The target was the sporulation protein YqfC from Eubacteriales.

Target sequence: MNKAETARSLGLPKDVVFGMPVINITGDMQVVVQNFKSIVSYETTEVRLTTKKGCVGIKGKCLEIEYLDDDQIQIKGIICLVEYENHNRQK

Starting nanobody, numbered sequentially along the chain: QVQLVESGGGLVQPGGRLRLSCAASGFTSSIRLMQWYRQSPGTERELVAAIFIRSGTTDYGDSVKGRFTISRDNAKTTVYLEMNSLKPEDTATYYCSAVTSYDMYWGRGTQVTVSS

Backbone model:
Amino acid sequence: MNKAETARSLGLPKDVVFGMPVINITGDMQVVVQNFKSIVSYETTEVRLTTKKGCVGIKGKCLEIEYLDDDQIQIKGIICLVEYENHNRQK
Amino acid sequence: QVQLVESGGGLVQPGGRLRLSCAASGFTSSIRLMQWYRQSPGTERELVAAIFIRSGTTDYGDSVKGRFTISRDNAKTTVYLEMNSLKPEDTATYYCSAVTSYDMYWGRGTQVTVSS
């Protein structure tokens, strides 16, 4: 059971759930990231974001920001890789 | 043409303060996010502060929280970085960045040096 399913089952506070980055991938065509902090780089081959849990990298081709506000960023293009770059968790 | 012009850098003693400005001009699309990054020789660029222009929501790098404040003017074309309690570790080139739906732009940078 992943953390999201556990949080829903246990009724965890919204602040805990809303504080985590949420990444939705639709096929190889779109990535939506919620709860990010800032944008490190925006290139046609890579979009890098900061989150409270480290950097998220989105690699591909023809990448473009389709939508951006303080809640989410939507990236379209040819998605090849989505990764956590700095995911060394502490206790 | 699109421009981001940083100003306000300089030499200051430890414990001092500086105010950086970043003026945006020539943009044909709405700026959604403005950011300050910094870089010292031999290191990667580090997030200093970010502000979402419409909402005013801000965020900060861990090393500067409580000492630096990002803000924007009422016309939302200029952002500021108030830097207090400056340390030698804050020495870097400070870059302004602006993000639209279509692209990301960088200024040329302004040098901040904190030294005795």

All structures and effects on binding described here were computed, so they are plausible estimates rather than measurements.

Changing the binder's Ser101 to Asp, in CDR3, was expected to make binding neither stronger nor weaker. Both residues hydrogen-bonded to target Tyr42 through their backbone, which needs no particular side chain. Elsewhere, the binder's Leu47 gained packing and its Asp62 a salt bridge with target Lys37, without evident benefit. The starting design remained the template, the best design so far and the basis for the next change.

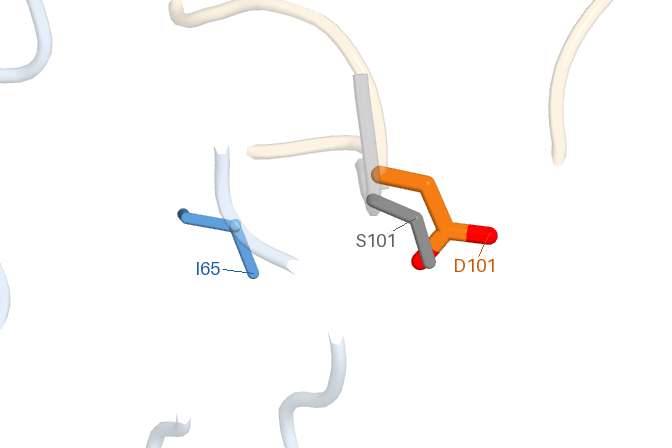
Ser101 to Asp is shown near target Ile65, with the old side chain gray, the new one orange and target residues blue. Each close-up shows one of several predicted models, with close polar atoms joined by dashes; the description keeps to bonds found in a majority of the models.

Versus the template, the variant with Phe52 changed to Leu in CDR2 was probably the weaker binder. The aromatic ring had rested against target Phe36, Asp69 and Asp70, and with leucine the binder could not be placed reliably. A smaller, branched side chain may have covered this patch poorly, and Phe52 was retained.

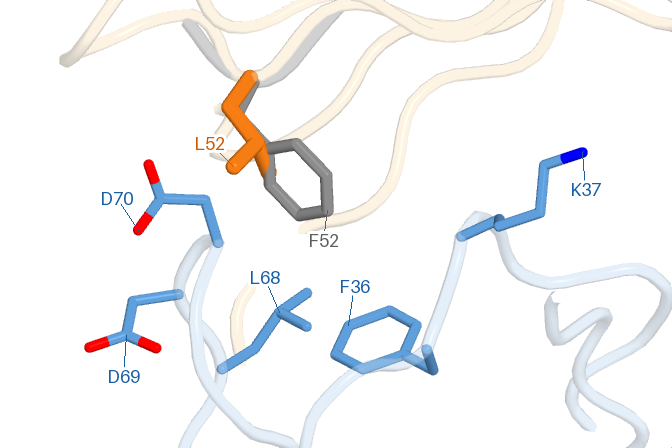
Phe52 to Leu is shown by target Phe36, Asp69 and Asp70, with the variant laid onto the template's pose.

Computationally, the binder carrying the CDR1 change Arg32 to Lys bound better than the template. Lysine kept the packing against target Leu68 but gave up arginine's hydrogen bond to that residue's backbone. The salt bridge from binder Asp62 to target Lys37 appeared again, but it had brought no benefit before, so the contacts did not readily explain the gain. This variant became the template.

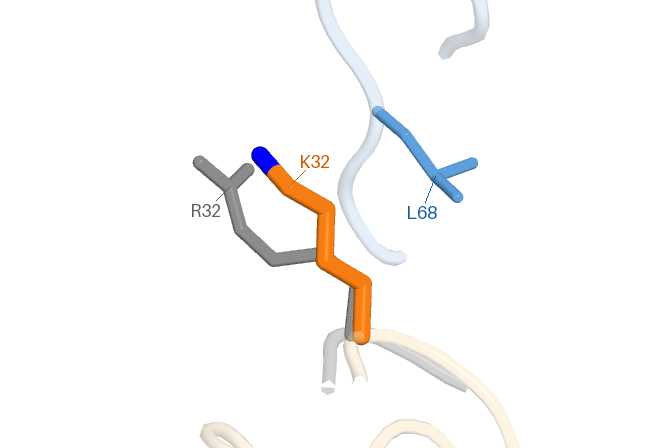
Arg32 to Lys is shown beside target Leu68.

There was reason to expect that changing the neighboring Leu33 to Trp made binding much weaker. Leucine had made a hydrophobic contact with target Ile39, whereas the tryptophan variant had no dependable predicted pose. The large indole ring probably did not fit the available space, and the change was discarded.

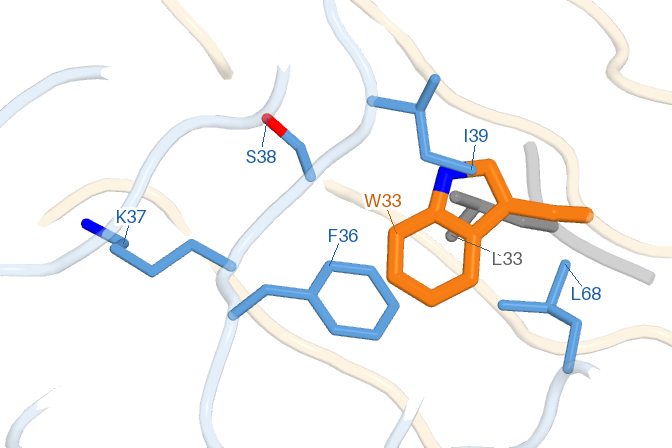
Leu33 to Trp is shown near target residues Phe36 to Ile39 and Leu68.

The Leu33 to Arg variant was likewise predicted to be a far weaker binder than the template. Its placement on the target was also uncertain. Arginine is long and charged, and plausibly made a poor substitute for leucine against the nonpolar side chain of target Ile39. Leu33 stayed.

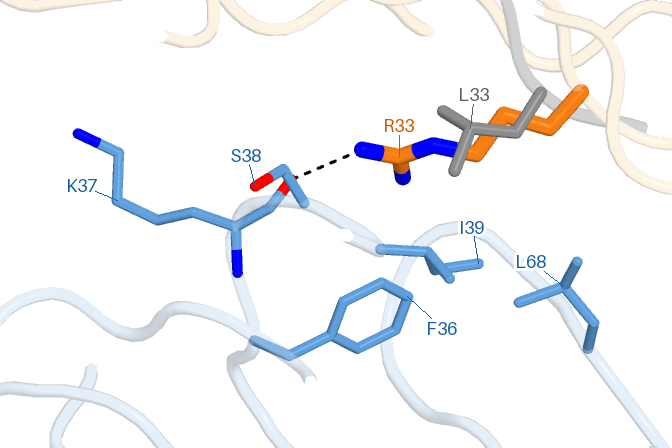
Leu33 to Arg is shown near target residues Phe36 to Ile39 and Leu68.

In the calculations, the binder with Asp59 changed to Asn in CDR2 bound more strongly than the template. Aspartate had only packed against target Lys37, while asparagine kept that contact and added a hydrogen bond to the lysine's backbone. An amide can donate a hydrogen bond where a carboxylate cannot, which may account for the improvement. Asn59 was carried forward.

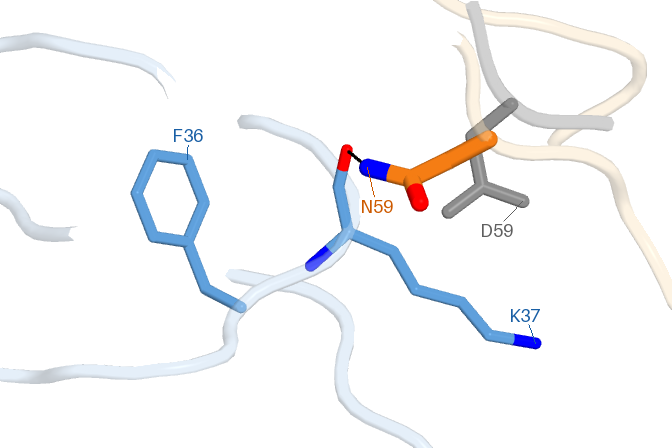
Asp59 to Asn is shown with target Phe36 and Lys37.

Changing Tyr102 to Phe in CDR3 was expected to leave binding about as strong as before. Either ring lay against target Glu64, suggesting that the tyrosine hydroxyl contributed little. The template was unchanged.

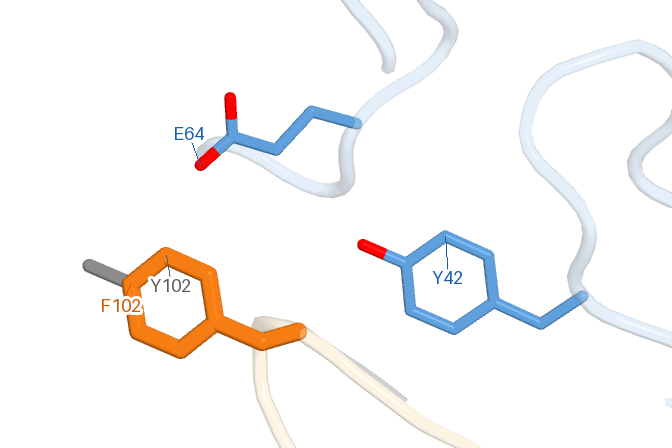
Tyr102 to Phe is shown with target Tyr42 and Glu64.

Compared with the template, the Leu33 to Phe variant was probably the weaker binder. Phenylalanine preserved the contact with target Ile39 and also reached Ser38, so the contacts alone did not explain the loss. Together with the tryptophan and arginine results, this suggested a site that suited a nonpolar side chain no larger than leucine, which was kept.

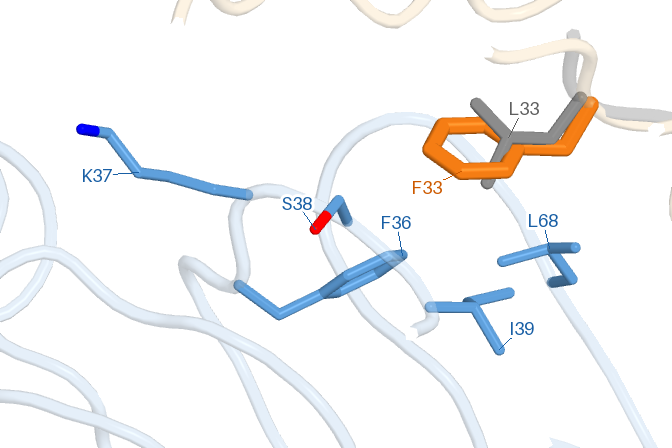
Leu33 to Phe is shown near target residues Phe36 to Ile39 and Leu68.

The binder carrying Ser101 to Leu compared favorably with the template in computed binding. The backbone hydrogen bond to target Tyr42 persisted, and the new side chain packed against target Ile65 and Tyr67. Leucine apparently covered a hydrophobic surface that neither serine nor aspartate had used. This variant became the template.

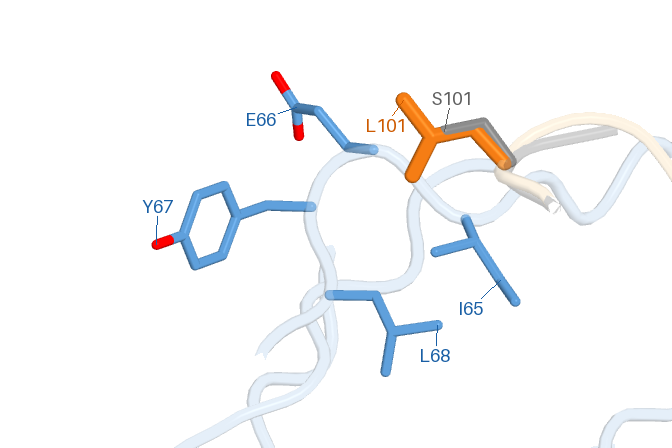
Ser101 to Leu is shown along target residues Ile65 to Leu68.

Changing Gln35 to Met in CDR1 was predicted to make binding much weaker. Glutamine had both packed on target Ile39 and hydrogen-bonded to its backbone, whereas methionine only grazed target Ser38 and Ile39. The binder's Tyr37 also lost its packing on target Val40. Methionine is similar in size but lacks the amide, which probably helped anchor the binder to this strand. Gln35 was retained.

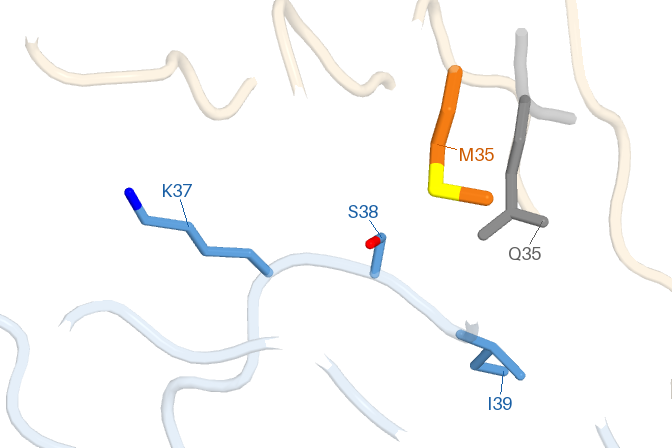
Gln35 to Met is shown with target Lys37, Ser38 and Ile39.

Versus the template, the variant with Ala50 changed to Val in CDR2 was probably an equally good binder. Alanine had scarcely reached target Lys37 and Ser38, while valine packed on Ser38. The binder's Leu33 gained contact with target Leu68, but its Leu47 lost contact with target Lys37. These small shifts seemed to cancel, and the change was not adopted.

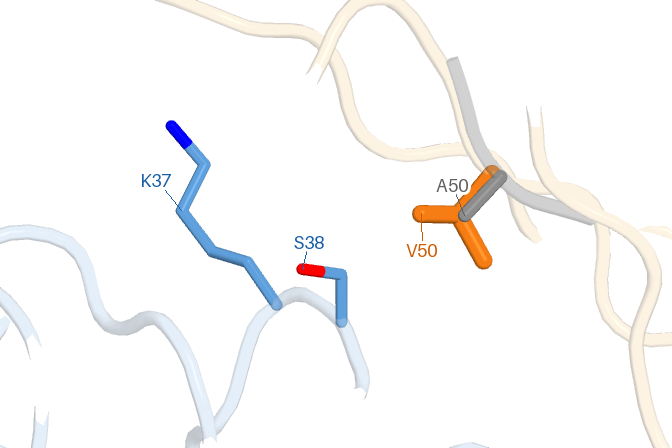
Ala50 to Val is shown with target Lys37 and Ser38.

Computationally, the binder carrying Ala50 to Trp bound less well than the template. Tryptophan packed on target Lys37 and Ser38 and hydrogen-bonded to the Lys37 backbone, and binder Gln35 gained a hydrogen bond to Ser38. However, Gln35 stopped packing on target Ile39, and binder Tyr37 lost both its hydrogen bond to target Ser38 and its packing on Val40. The bulky ring seemed to displace contacts more valuable than those it added, so Ala50 stayed.

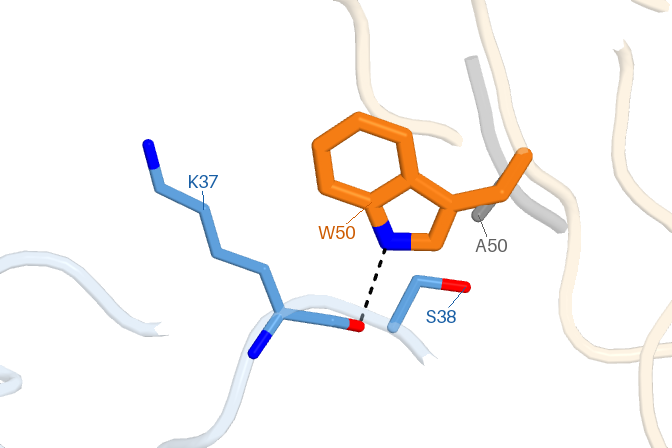
Ala50 to Trp is shown with target Lys37 and Ser38.

There was reason to expect that changing Tyr102 to Val made binding neither stronger nor weaker. In this template, tyrosine only brushed target Tyr42 and Glu64, and valine brushed just Tyr42. Removing the ring apparently cost little, but offered no reason to replace the template.

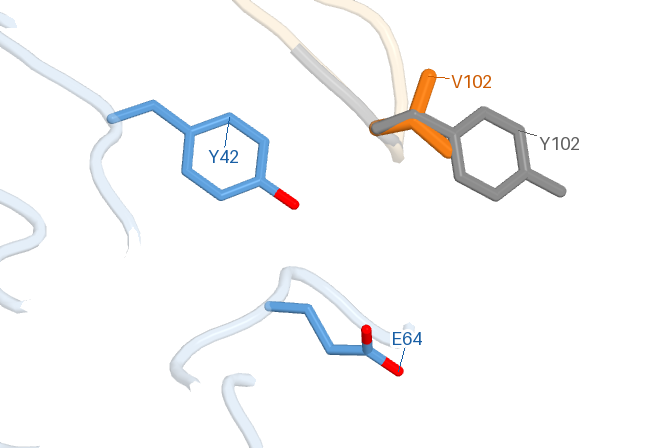
Tyr102 to Val is shown with target Tyr42 and Glu64.

The Tyr102 to Phe variant, now made in the Leu101 template, probably bound about as well as that template. The faint contact with target Tyr42 remained and that with Glu64 disappeared. The hydroxyl again seemed dispensable, and the change was set aside.

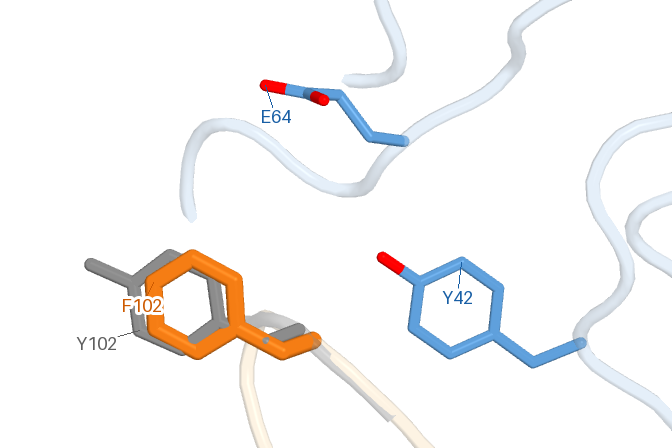
Tyr102 to Phe is shown beside target Tyr42 and Glu64.

In modelled binding, the variant carrying Leu101 to Asp compared unfavorably with the template. Aspartate maintained the backbone hydrogen bond to target Tyr42 but lost the packing on target Ile65 and Tyr67. It had been a neutral replacement for serine, presumably because serine had no such packing to lose. Leu101 was kept.

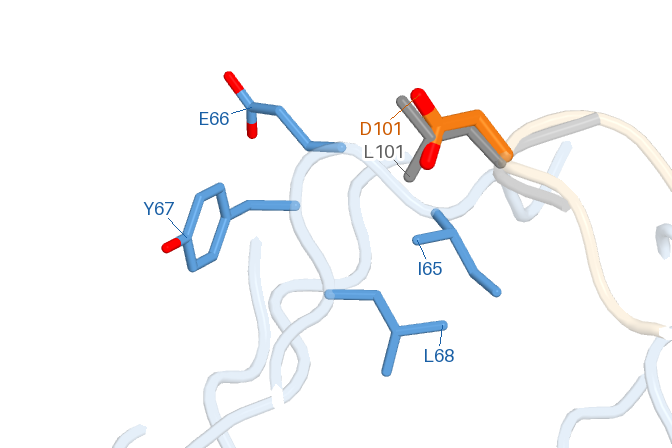
Leu101 to Asp is shown along target residues Ile65 to Leu68.

Changing Leu101 to Gly was also expected to weaken binding. The backbone bond to target Tyr42 again survived while the packing on Ile65 and Tyr67 vanished, and a new hydrogen bond from binder Tyr37 to target Thr50 did not compensate. Because glycine introduces no charge, the two losses together pointed to missing hydrophobic contact as the cause. The template stood.

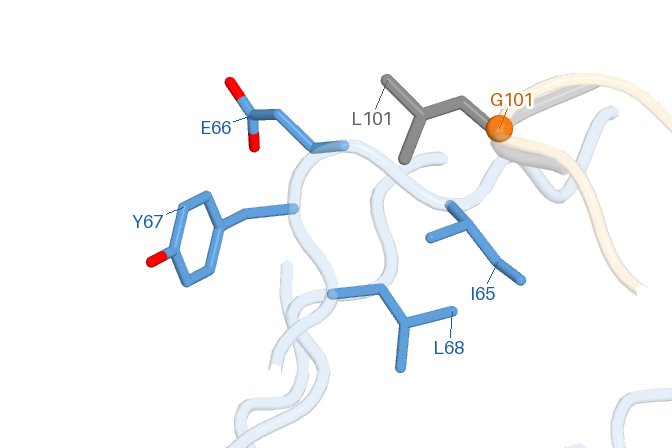
Leu101 to Gly is shown along target residues Ile65 to Leu68.

Relative to the template, the Tyr102 to Trp variant was probably an equally good binder. Even this large ring made only glancing contact with target Tyr42, and the light touch on Glu64 was lost. The position appeared to lie at the margin of the interface, where size mattered little, and Tyr102 remained.

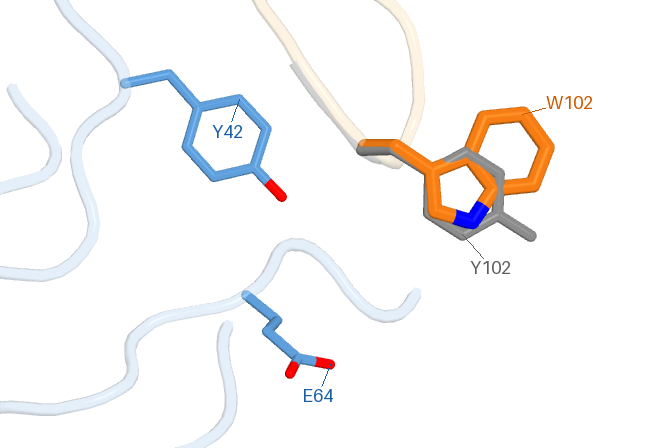
Tyr102 to Trp is shown with target Tyr42 and Glu64.

Computationally, the binder with Met104 changed to Leu in CDR3 bound comparably to the template. Methionine had lain along target Ile39, Val40, Ser41 and Tyr42, while the shorter leucine reached only the last two. Meanwhile, binder Val99 gained packing on target Leu68, and binder Tyr37 a hydrogen bond to target Thr50, perhaps offsetting the loss. Met104 was retained.

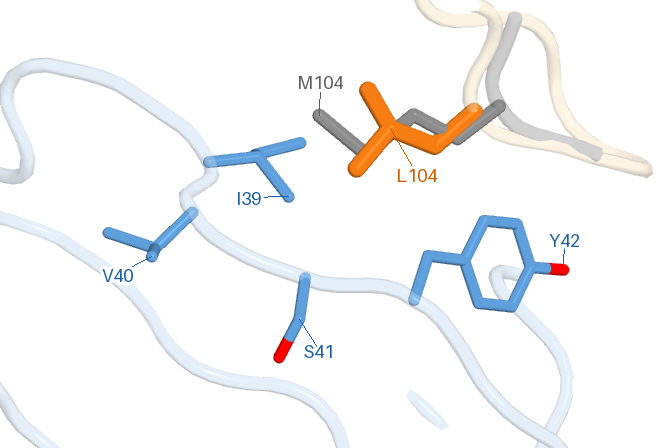
Met104 to Leu is shown along target residues Ile39 to Tyr42.

Changing Phe52 to Leu in the current template was predicted to make binding much weaker. The binder shifted on the target, and leucine met target Leu68 in place of Phe36, Asp69 and Asp70. The binder's Ser55 and Thr57 lost their hydrogen bonds to target Asp70, and Thr57 also lost its packing there. As in the starting design, the ring seemed necessary to seat CDR2, and the change was rejected.

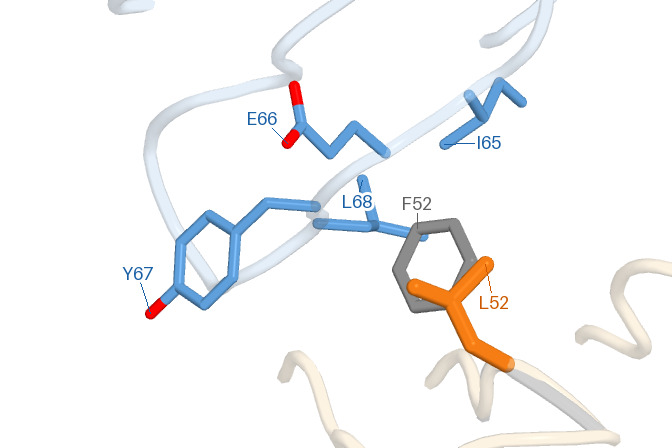
Phe52 to Leu is shown near target residues Ile65 to Leu68, with the template laid onto the variant's pose.

The best design therefore combined Arg32 to Lys, Asp59 to Asn and Ser101 to Leu. It was predicted to bind far better than the starting nanobody, with a confidently modelled interface.

Final sequence: QVQLVESGGGLVQPGGRLRLSCAASGFTSSIKLMQWYRQSPGTERELVAAIFIRSGTTNYGDSVKGRFTISRDNAKTTVYLEMNSLKPEDTATYYCSAVTLYDMYWGRGTQVTVSS

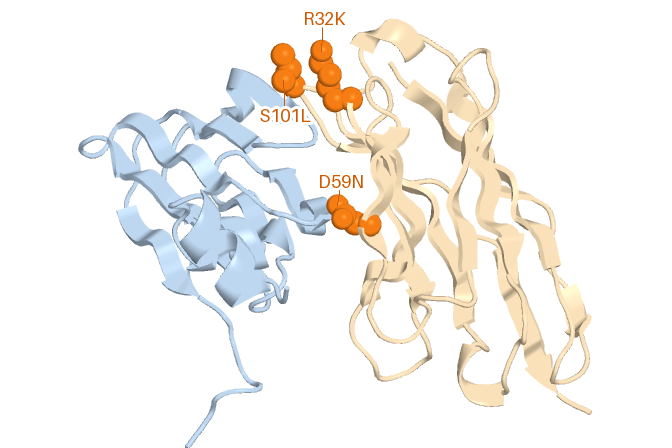
The whole final complex is shown with the target pale blue, the binder pale orange and the side chains that differ from the start as orange spheres.

Overall, the predictions favored a binder that gripped the target strand from Lys37 to Tyr42 through backbone hydrogen bonds and closely fitted packing. On the binder, this meant amides at positions 35 and 59, leucine at 33, and an undisturbed Tyr37. Position 104 accepted methionine or leucine, and Asp62 paired with target Lys37. Around this strand, the predictions favored hydrophobic Leu101 against target Ile65 and Tyr67, Lys32 against target Leu68, and aromatic Phe52 against target Phe36, Asp69 and Asp70, with the binder's Ser55 and Thr57 hydroxyls bonded to Asp70.

The predictions disfavored bulky or charged replacements at binder position 33, loss of the amide at 35, loss of the ring at 52, and small or acidic residues at 101. Position 50 tolerated alanine or valine but not tryptophan, while position 102 accepted every side chain tried. Added contacts were not enough in themselves, particularly when they came at the expense of those already holding the strand.